Nanobody variants against a thioredoxin domain-containing protein

The target is a thioredoxin domain-containing protein from the Bacteroidota/Chlorobiota group.

Target sequence: MNSLEQLENILQENTAVLVYFSTISCNVGEALEPKVQELLNADFPKMAFYKIDMNFSPEIAAKYSAFVEPTILVFFEGKETIRKSRNIGIYELQSAILRPYKLIFE

Starting nanobody, numbered sequentially along its chain: EVQLVESGGGVVQPGGSLRLSCAASGFTFLLTAMSWVRQAPGKGPEWVSRISGFGNNIYYADSVKGRFTISRDNSKNTLYLQMNSLRPEDTALYYCARWNRQRGKDESSSQGTLVTVSS

Structure prediction before any mutation:
């Protein structure tokens, strides 16, 4: 996988992107990630999902100040719009995404 | 064990209304897109409607648009279908199904509930 340059191109070329920062050993990140993927697949299908392993890509984590795992960043039209870390609830995430998503895609 | 139990079917005259319910258990209902599917006597299954887990996306077959309304109550793990302006061609066994996005298919093991629209 390309590193920072590839992610930056993805963020500029995709209208809505969720970036999920975690490590493979994070129990909280491991339990939450499948729920986030299902949320996007069913309720926000136009939002792309990308996972960043903070150990394999420390320069990306540093660039976006993702120092706490898990960290979820949501970008609309290349702009960071939502940032959630640590104890992220699936209802909380859905509520945060809903309005900006509707404004862009409806 | 996944369970889907439909209720609310019955006999109604043309132009009438019915409300179907589907009680769900054994899976994470909130994160599962759900469908209503119907099967008329002697015919194959026909997809009717789908609703996403949080209800942000709702879809209808052209044959029911404007007459049927799908909804869900995630606190009760229950899916609904409000059917208005019923027609004889709506006569069918109605059942709910889980949308399997990976397989591109509606999946159900339920018995369904019979809706008969006749004079």
């Amino acid at each position: 996988m390309n590193s920072l340059e590839q992610l930056e191109n993805i963020l500029q070329e995709n209208t809505a992107v969720l970036v999920y920062f975690s490590t493979i050993s994070c129990n909280v990140g491991e339990a939450l990630e499948p729920k986030v993927q299902e949320l996007l697949n069913a309720d926000f299908p136009k939002m792309a999902f990308y996972k960043i392993d903070m150990n394999f890509s420390p320069e990306i984590a540093a660039k976006y100040s993702a120092f706490v795992e898990p960290t979820i960043l949501v970008f609309f039209e290349g702009k960071e719009t939502i940032r959630k870390s640590r104890n992220i609830g699936i209802y909380e995430l859905q509520s945060a995404i809903l309005r900006p998503y509707k404004l862009i895609f409806e | 064990e996944v369970q889907l139990v439909e209720s609310g079917g019955g006999v109604v005259q043309p132009g009438g209304s019915l409300r179907l319910s589907c009680a769900a258990s054994g899976f994470t209902f909130l994160l599962t897109a759900m469908s209503w599917v119907r099967q008329a006597p002697g015919k194959g299954p026909e997809w009717v409607s789908r609703i996403s887990g949080f209800g942000n996306n709702i879809y209808y077959a052209d044959s029911v648009k404007g007459r049927f309304t799908i909804s869900r109550d995630n606190s009760k793990n229950t899916l609904y279908l409000q059917m208005n302006s019923l027609r004889p061609e709506d006569t069918a066994l109605y059942y709910c199904a889980r949308w399997n996005r990976q397989r591109g298919k509606d999946e159900s093991s339920s018995q369904g509930t019979l809706v008969t629209v006749s004079s």

All structures and binding effects described here are predicted by a model, and none has been measured.

Step 1. What do the mutations Leu30Ile and Gly53Glu do to the starting nanobody?

Result: The variant ranks worse, so the start remains the template, the best design so far. There, binder Leu30 rests against target Tyr91, and the Gly53 backbone hydrogen-bonds to target Asp43. The variant cannot be placed reliably, perhaps because glutamate brings a negative charge beside that aspartate.

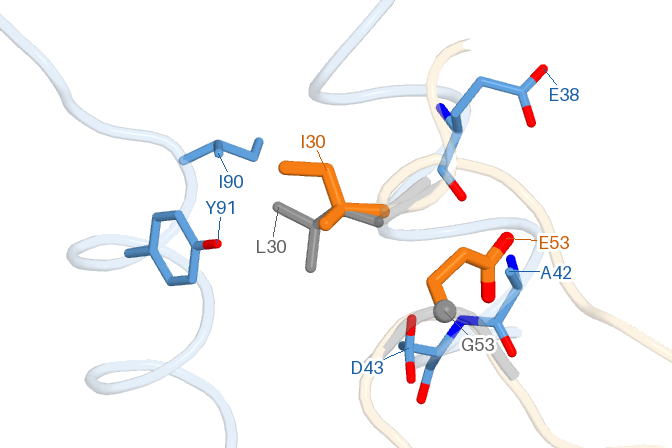
Gly53Glu and Leu30Ile overlaid on the template's pose, with old side chains gray, new ones orange, and target Asp43 and Tyr91 blue. Here and below, any dashes link polar atoms that lie close in one sampled model; the description keeps to bonds found in a majority of the models.

Step 2. How does the binder fare with Asn56Asp and Arg101Lys?

Result: It is expected to be a weaker binder. In the template, Asn56 hydrogen-bonds to target Asp43 and Arg101 lies against target Asn41. Aspartate swaps a hydrogen-bond donor for a charge that could repel Asp43, which may be why no dependable pose emerges.

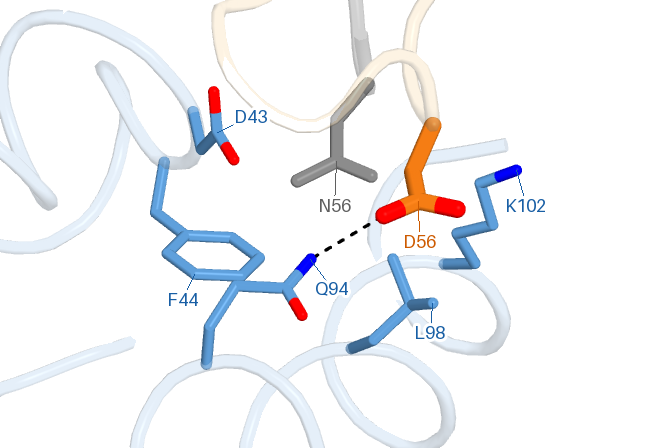
Asn56Asp, with target Asp43, Gln94 and Leu98.

Step 3. What about Ser52Thr, Asn57Gln and Arg101Lys together?

Result: The combination is predicted to diminish binding. Binder Ser52 hydrogen-bonds to target Asp43, and binder Asn57 to the backbone of target Ala42 and Asp43. An extra methyl or a longer amide might upset that geometry, but the variant's placement is too uncertain to tell.

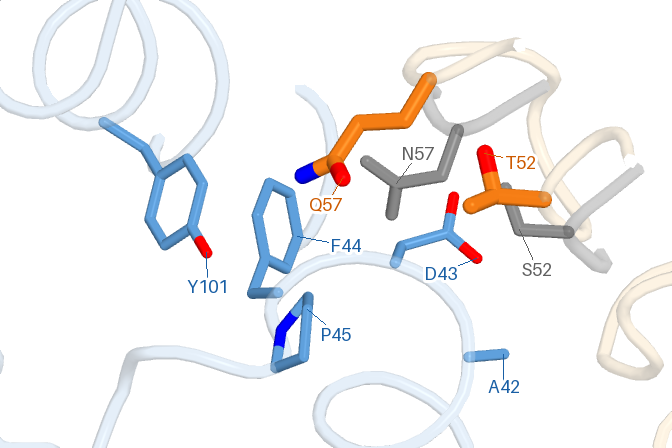
Ser52Thr and Asn57Gln, with target Ala42 and Asp43.

Step 4. What happens with Leu30Met and Arg101His?

Result: This pair ranks better and enters the template. Met30 only grazes target Ile90, where leucine rested on target Tyr91, and His101 lies against target Asn41 as arginine did. These contacts do not explain the gain.

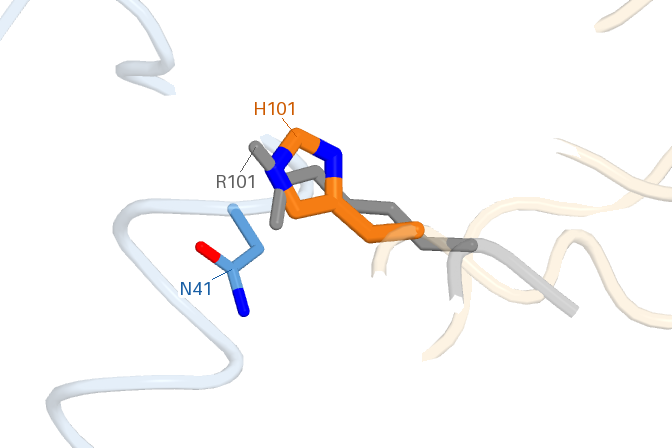
Arg101His, with target Asn41.

Step 5. How do Ser52Arg, Gly53Lys and Gly55Asn affect the design?

Result: A far weaker binder is expected. All three original residues are small and sit by target Asp43, with Ser52 and the Gly53 backbone hydrogen-bonding to it. The variant has no reliable pose. Positive charges might seem to suit an aspartate, but the added bulk probably crowds this loop.

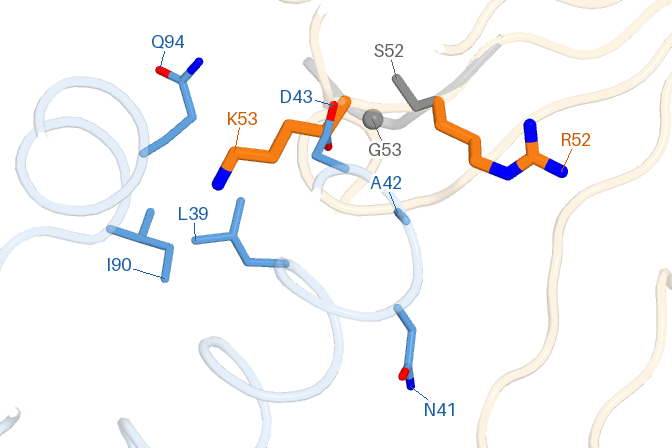
Ser52Arg and Gly53Lys overlaid on the template's pose, with target Leu39, Ala42 and Asp43.

Step 6. What follows from Phe54Ile with Asn57Phe?

Result: The design ranks far worse. Binder Phe54 nestles among target Leu39, Asp43, Tyr91 and Gln94, while Asn57 hydrogen-bonds to the target's Asp43 backbone. Isoleucine may fill the ring's space poorly, and phenylalanine cannot make the amide's bond. With no trustworthy pose, the two effects cannot be separated.

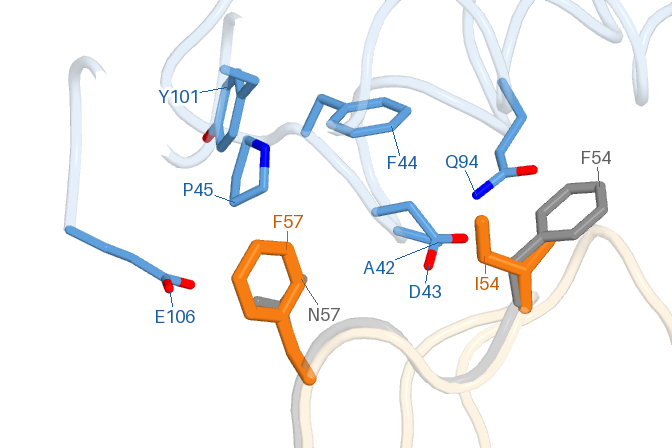
Phe54Ile and Asn57Phe overlaid on the template's pose, with target Asp43, Phe44, Gln94 and Tyr101.

Step 7. Where do Thr28Asp, Met30Leu and Leu31Ile leave the binder?

Result: They are predicted to boost binding, and all are carried forward. Thr28 had no lasting contact, whereas Asp28 forms a salt bridge with target Lys35. Ile31 keeps leucine's contact with that lysine and trades target Leu39 for Ile90, which binder residue 30 still brushes. Binder Asn56 loses touch with target Leu98. The charge pair is a plausible source of the gain, though it is not tested alone.

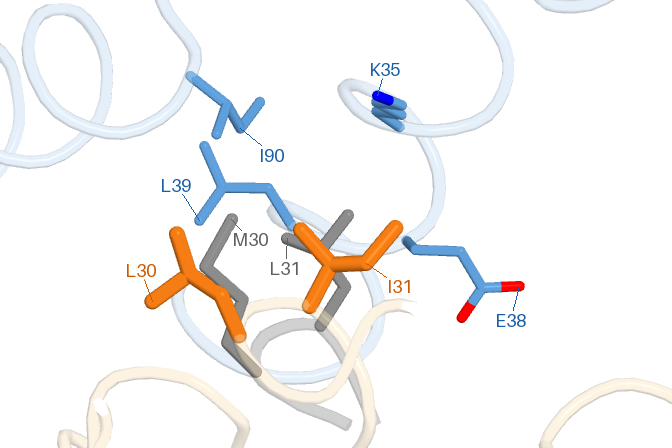
Leu31Ile and Met30Leu, with target Lys35, Leu39 and Ile90.

Step 8. What is the effect of Ile31Leu and His101Lys?

Result: The variant ranks worse. Leu31 still meets target Lys35 but no longer Ile90, and Lys101 keeps histidine's contact with target Asn41. The salt bridge from binder Asp28 also disappears, so a looser hold around Lys35 may be responsible.

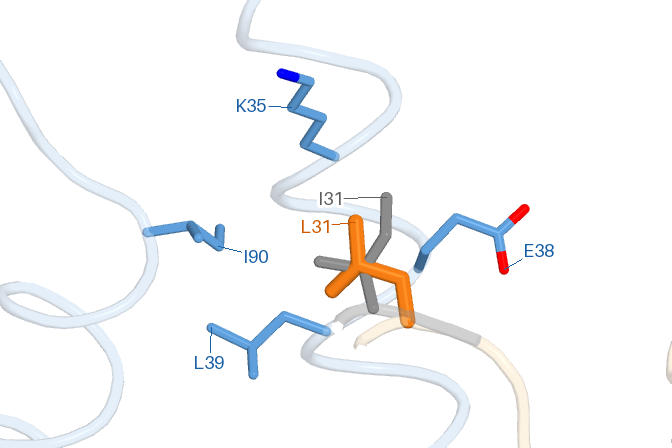
Ile31Leu, with target Lys35 and Ile90.

Step 9. How does the template respond to Gly55Arg and Asn56Phe?

Result: Binding is predicted to diminish sharply. Binder Gly55 skims target Asp43, and Asn56 hydrogen-bonds to it through both backbone and side chain. Phenylalanine removes the polar side chain and arginine may strain the turn, which could explain why the variant finds no clear pose.

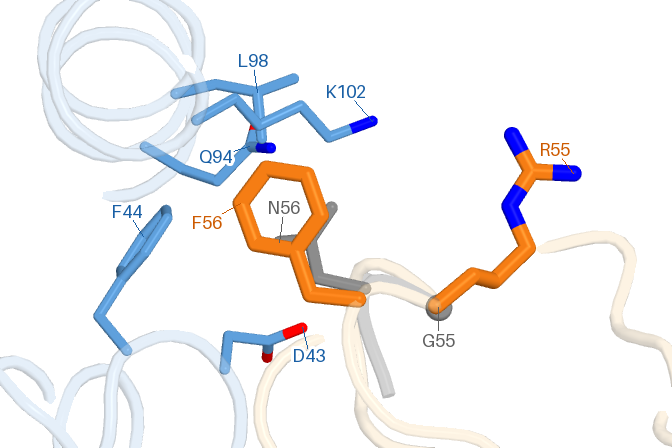
Asn56Phe and Gly55Arg overlaid on the template's pose, with target Asp43, Gln94 and Leu98.

Step 10. What comes of Phe54His, Asn56Gln and Asn57Ile?

Result: This is expected to be a much weaker binder. Its pose is uncertain, but histidine is smaller and more polar than Phe54 and probably suits target Leu39, Ile90 and Tyr91 less well. The other mutations lengthen or remove the amides that hydrogen-bond to target Ala42 and Asp43.

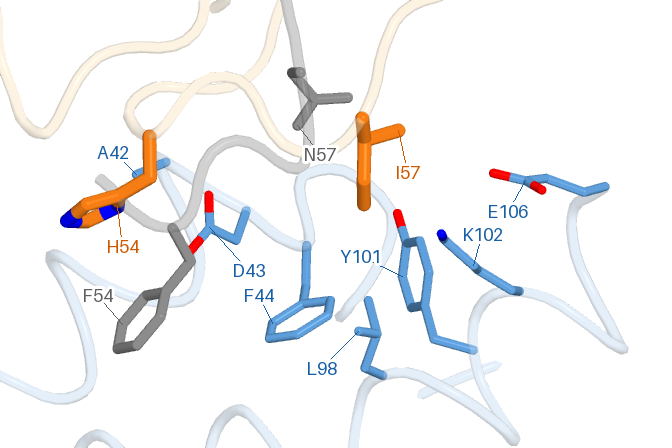
Phe54His and Asn57Ile, with target Ala42, Asp43 and Phe44.

Step 11. What if the binder takes Leu30Ile and Gly53Leu?

Result: It ranks better and becomes the template. Leu53 keeps the backbone hydrogen bond to target Asp43 and adds side-chain contact with target Glu38 and Leu39. Ile30 makes no lasting contact, where leucine grazed target Ile90, so the added packing at 53 seems the likelier cause.

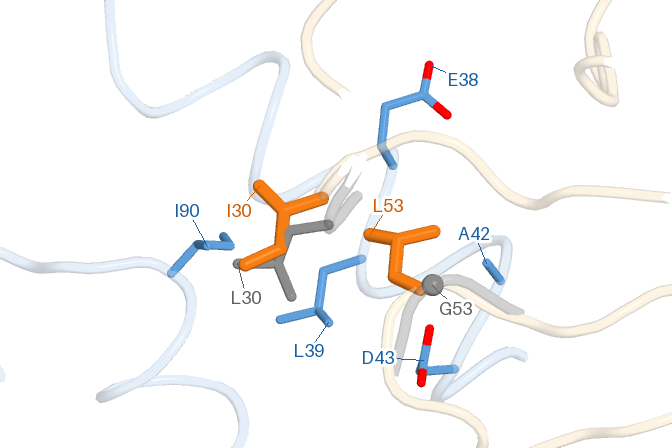
Gly53Leu and Leu30Ile, with target Glu38, Leu39, Asp43 and Ile90.

Step 12. How do Ile31Arg, Leu53Tyr and Asn56Trp compare?

Result: Together they rank far worse. The variant cannot be positioned with confidence. Arginine puts a positive charge where Ile31 touched target Lys35, and the large rings may not fit where Leu53 met target Glu38 and Leu39 and Asn56 bonded to target Asp43.

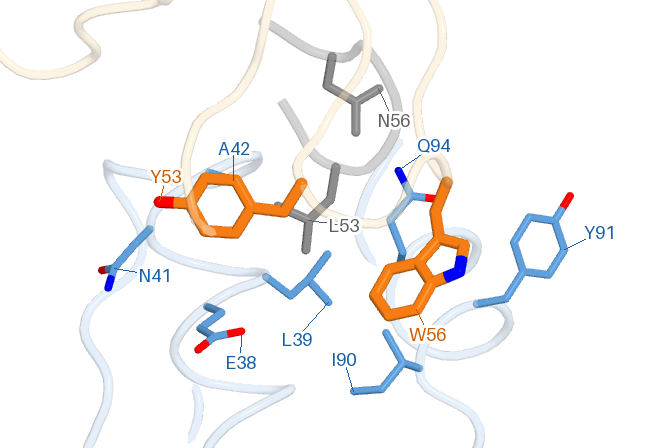
Leu53Tyr and Asn56Trp, with target Glu38, Leu39 and Gln94.

Step 13. What do Ile31Asn, Leu53Ile and Phe54Asn bring?

Result: They are predicted to diminish binding greatly. Small polar amides replace binder Ile31, which lay on target Lys35, and binder Phe54, which lay among target Leu39, Ile90 and Tyr91. No reliable pose remains, probably through lost hydrophobic packing, though the altered branching at 53 may contribute.

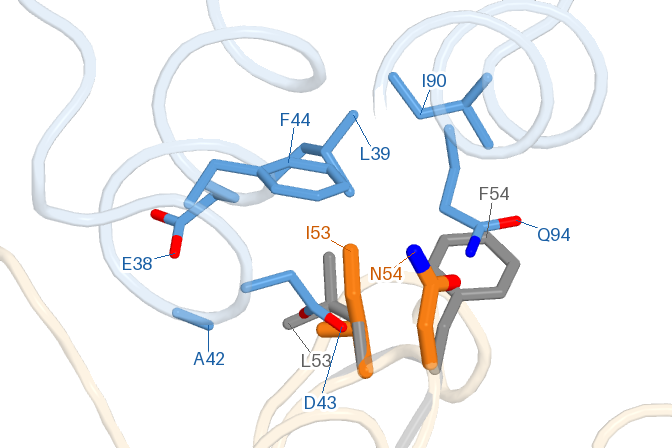
Phe54Asn and Leu53Ile overlaid on the template's pose, with target Leu39, Asp43 and Ile90.

Step 14. How do Ile31Leu and His101Lys behave on the present template?

Result: Again a weaker binder is expected. His101 hydrogen-bonds to target Glu38 and Asn41 here, while lysine only just reaches Asn41. Leu31 stays on target Lys35, and binder Leu53 shifts from target Leu39 to Ala42. Losing the histidine's bonds is a reasonable explanation.

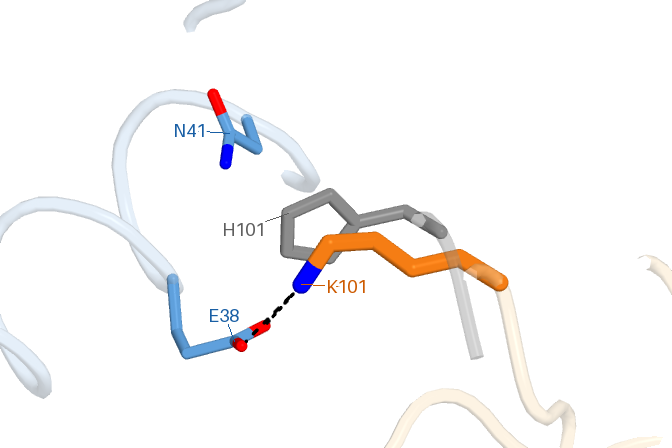
His101Lys, with target Glu38 and Asn41.

Step 15. What happens when Ile31Leu is paired with Asn57Phe?

Result: The pair ranks far worse. Binder Ile31 rested on target Lys35, and Asn57 hydrogen-bonded to the backbone of target Ala42 and Asp43. Phenylalanine gives up those bonds and may find nothing in return in this setting, as the variant has no settled pose.

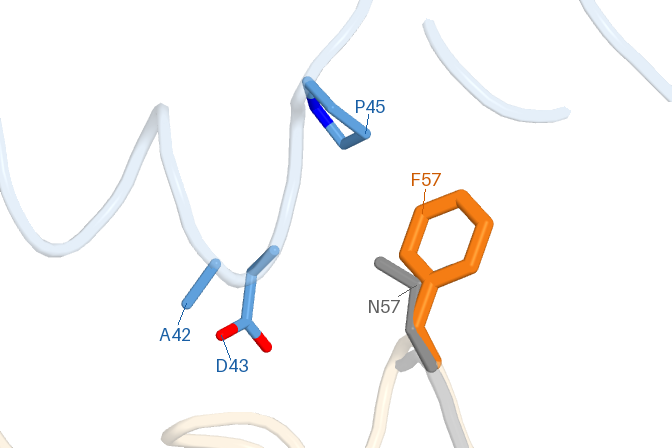
Asn57Phe, with target Ala42, Asp43 and Pro45.

Step 16. What happens when Ile31Leu, Leu53Gly and Asn57Phe are combined?

Result: The design is expected to be a stronger binder and becomes the template. Phe57 exchanges asparagine's hydrogen bonds for packing against target Phe44, Leu98, Tyr101 and Lys102, a largely hydrophobic patch suited to an aromatic ring. Gly53 keeps its backbone bond to target Asp43, while Leu31 holds target Lys35 and takes over Glu38 and Leu39 from binder Leu53. Binder Ala33 replaces Ser52 against target Ala42, binder Asn56 moves from target Asp43 to Leu98, and binder Asp28 comes near the like charge of target Glu38.

Only Leu53Gly separates this variant from that of step 15, so glycine makes the difference in this setting. It may give the loop the room or flexibility to seat Phe57, or clear space for Leu31.

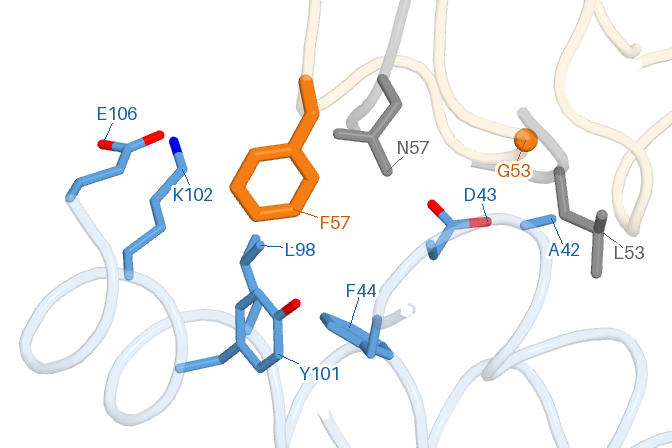
Asn57Phe and Leu53Gly, with target Asp43, Phe44, Leu98, Tyr101 and Lys102.

Step 17. What do Leu31Val, Gly53His and Gly55Pro do?

Result: Predicted binding diminishes steeply, and the template stands. No dependable pose is found. Valine is shorter than the leucine that spans target Lys35, Glu38 and Leu39, and histidine and proline may crowd and stiffen the loop where the glycines lie against target Asp43.

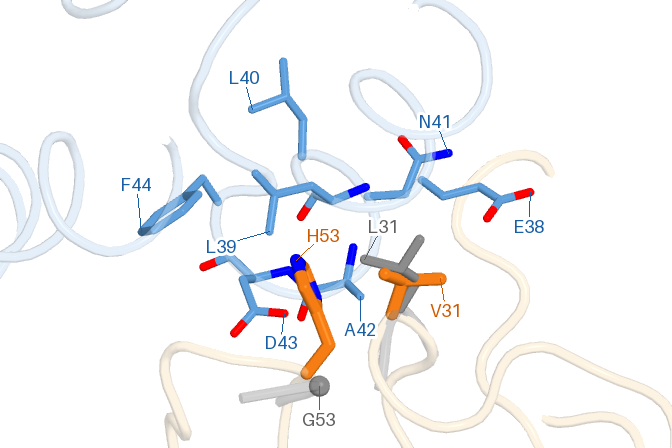
Leu31Val and Gly53His overlaid on the template's pose, with target Glu38, Leu39 and Asp43.

The best design overall is that of step 16, which ranks far better than the start and has a confidently predicted interface. It differs from the start by Thr28Asp, Leu30Ile, Asn57Phe and Arg101His.

Final sequence: EVQLVESGGGVVQPGGSLRLSCAASGFDFILTAMSWVRQAPGKGPEWVSRISGFGNFIYYADSVKGRFTISRDNSKNTLYLQMNSLRPEDTALYYCARWNHQRGKDESSSQGTLVTVSS

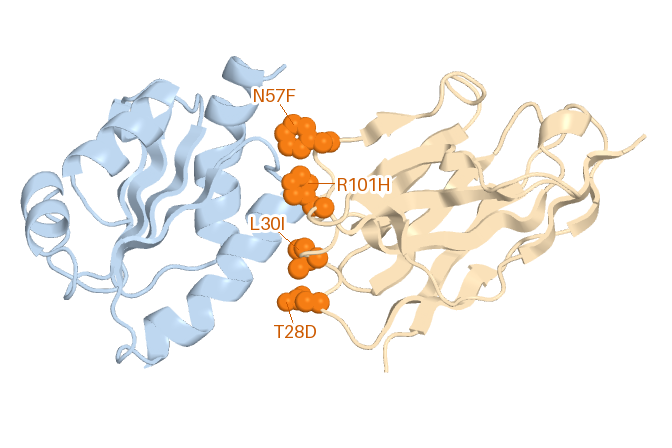
The whole final complex, with the target pale blue, the binder pale orange and the side chains that differ from the start as orange spheres.

What does this target want from a binder? The predictions favor a compact loop around target Asp43, hydrogen-bonded through binder Ser52 and the backbone of residues 53 and 54, with an aromatic ring on either side. Binder Phe54 sits among target Leu39, Ile90, Tyr91 and Gln94, and every variant replacing it ranks far worse, though always with other mutations present. Binder Phe57 covers target Phe44, Leu98, Tyr101 and Lys102, but is favored only alongside both Gly53 and Phe54. Leucine at 53 is accepted when 57 is asparagine.

At the edges, the predictions favor leucine or isoleucine at binder position 31 and aspartate at 28, both against target Lys35, and histidine at 101 against target Asn41. Position 30 accepts several hydrophobic side chains. They disfavor combinations that put charged or aromatic residues at 53, replace Ser52, Gly55 or Asn56, make 31 polar, or place lysine at 101. Because the mutations come in groups, these preferences apply most safely to the combinations shown.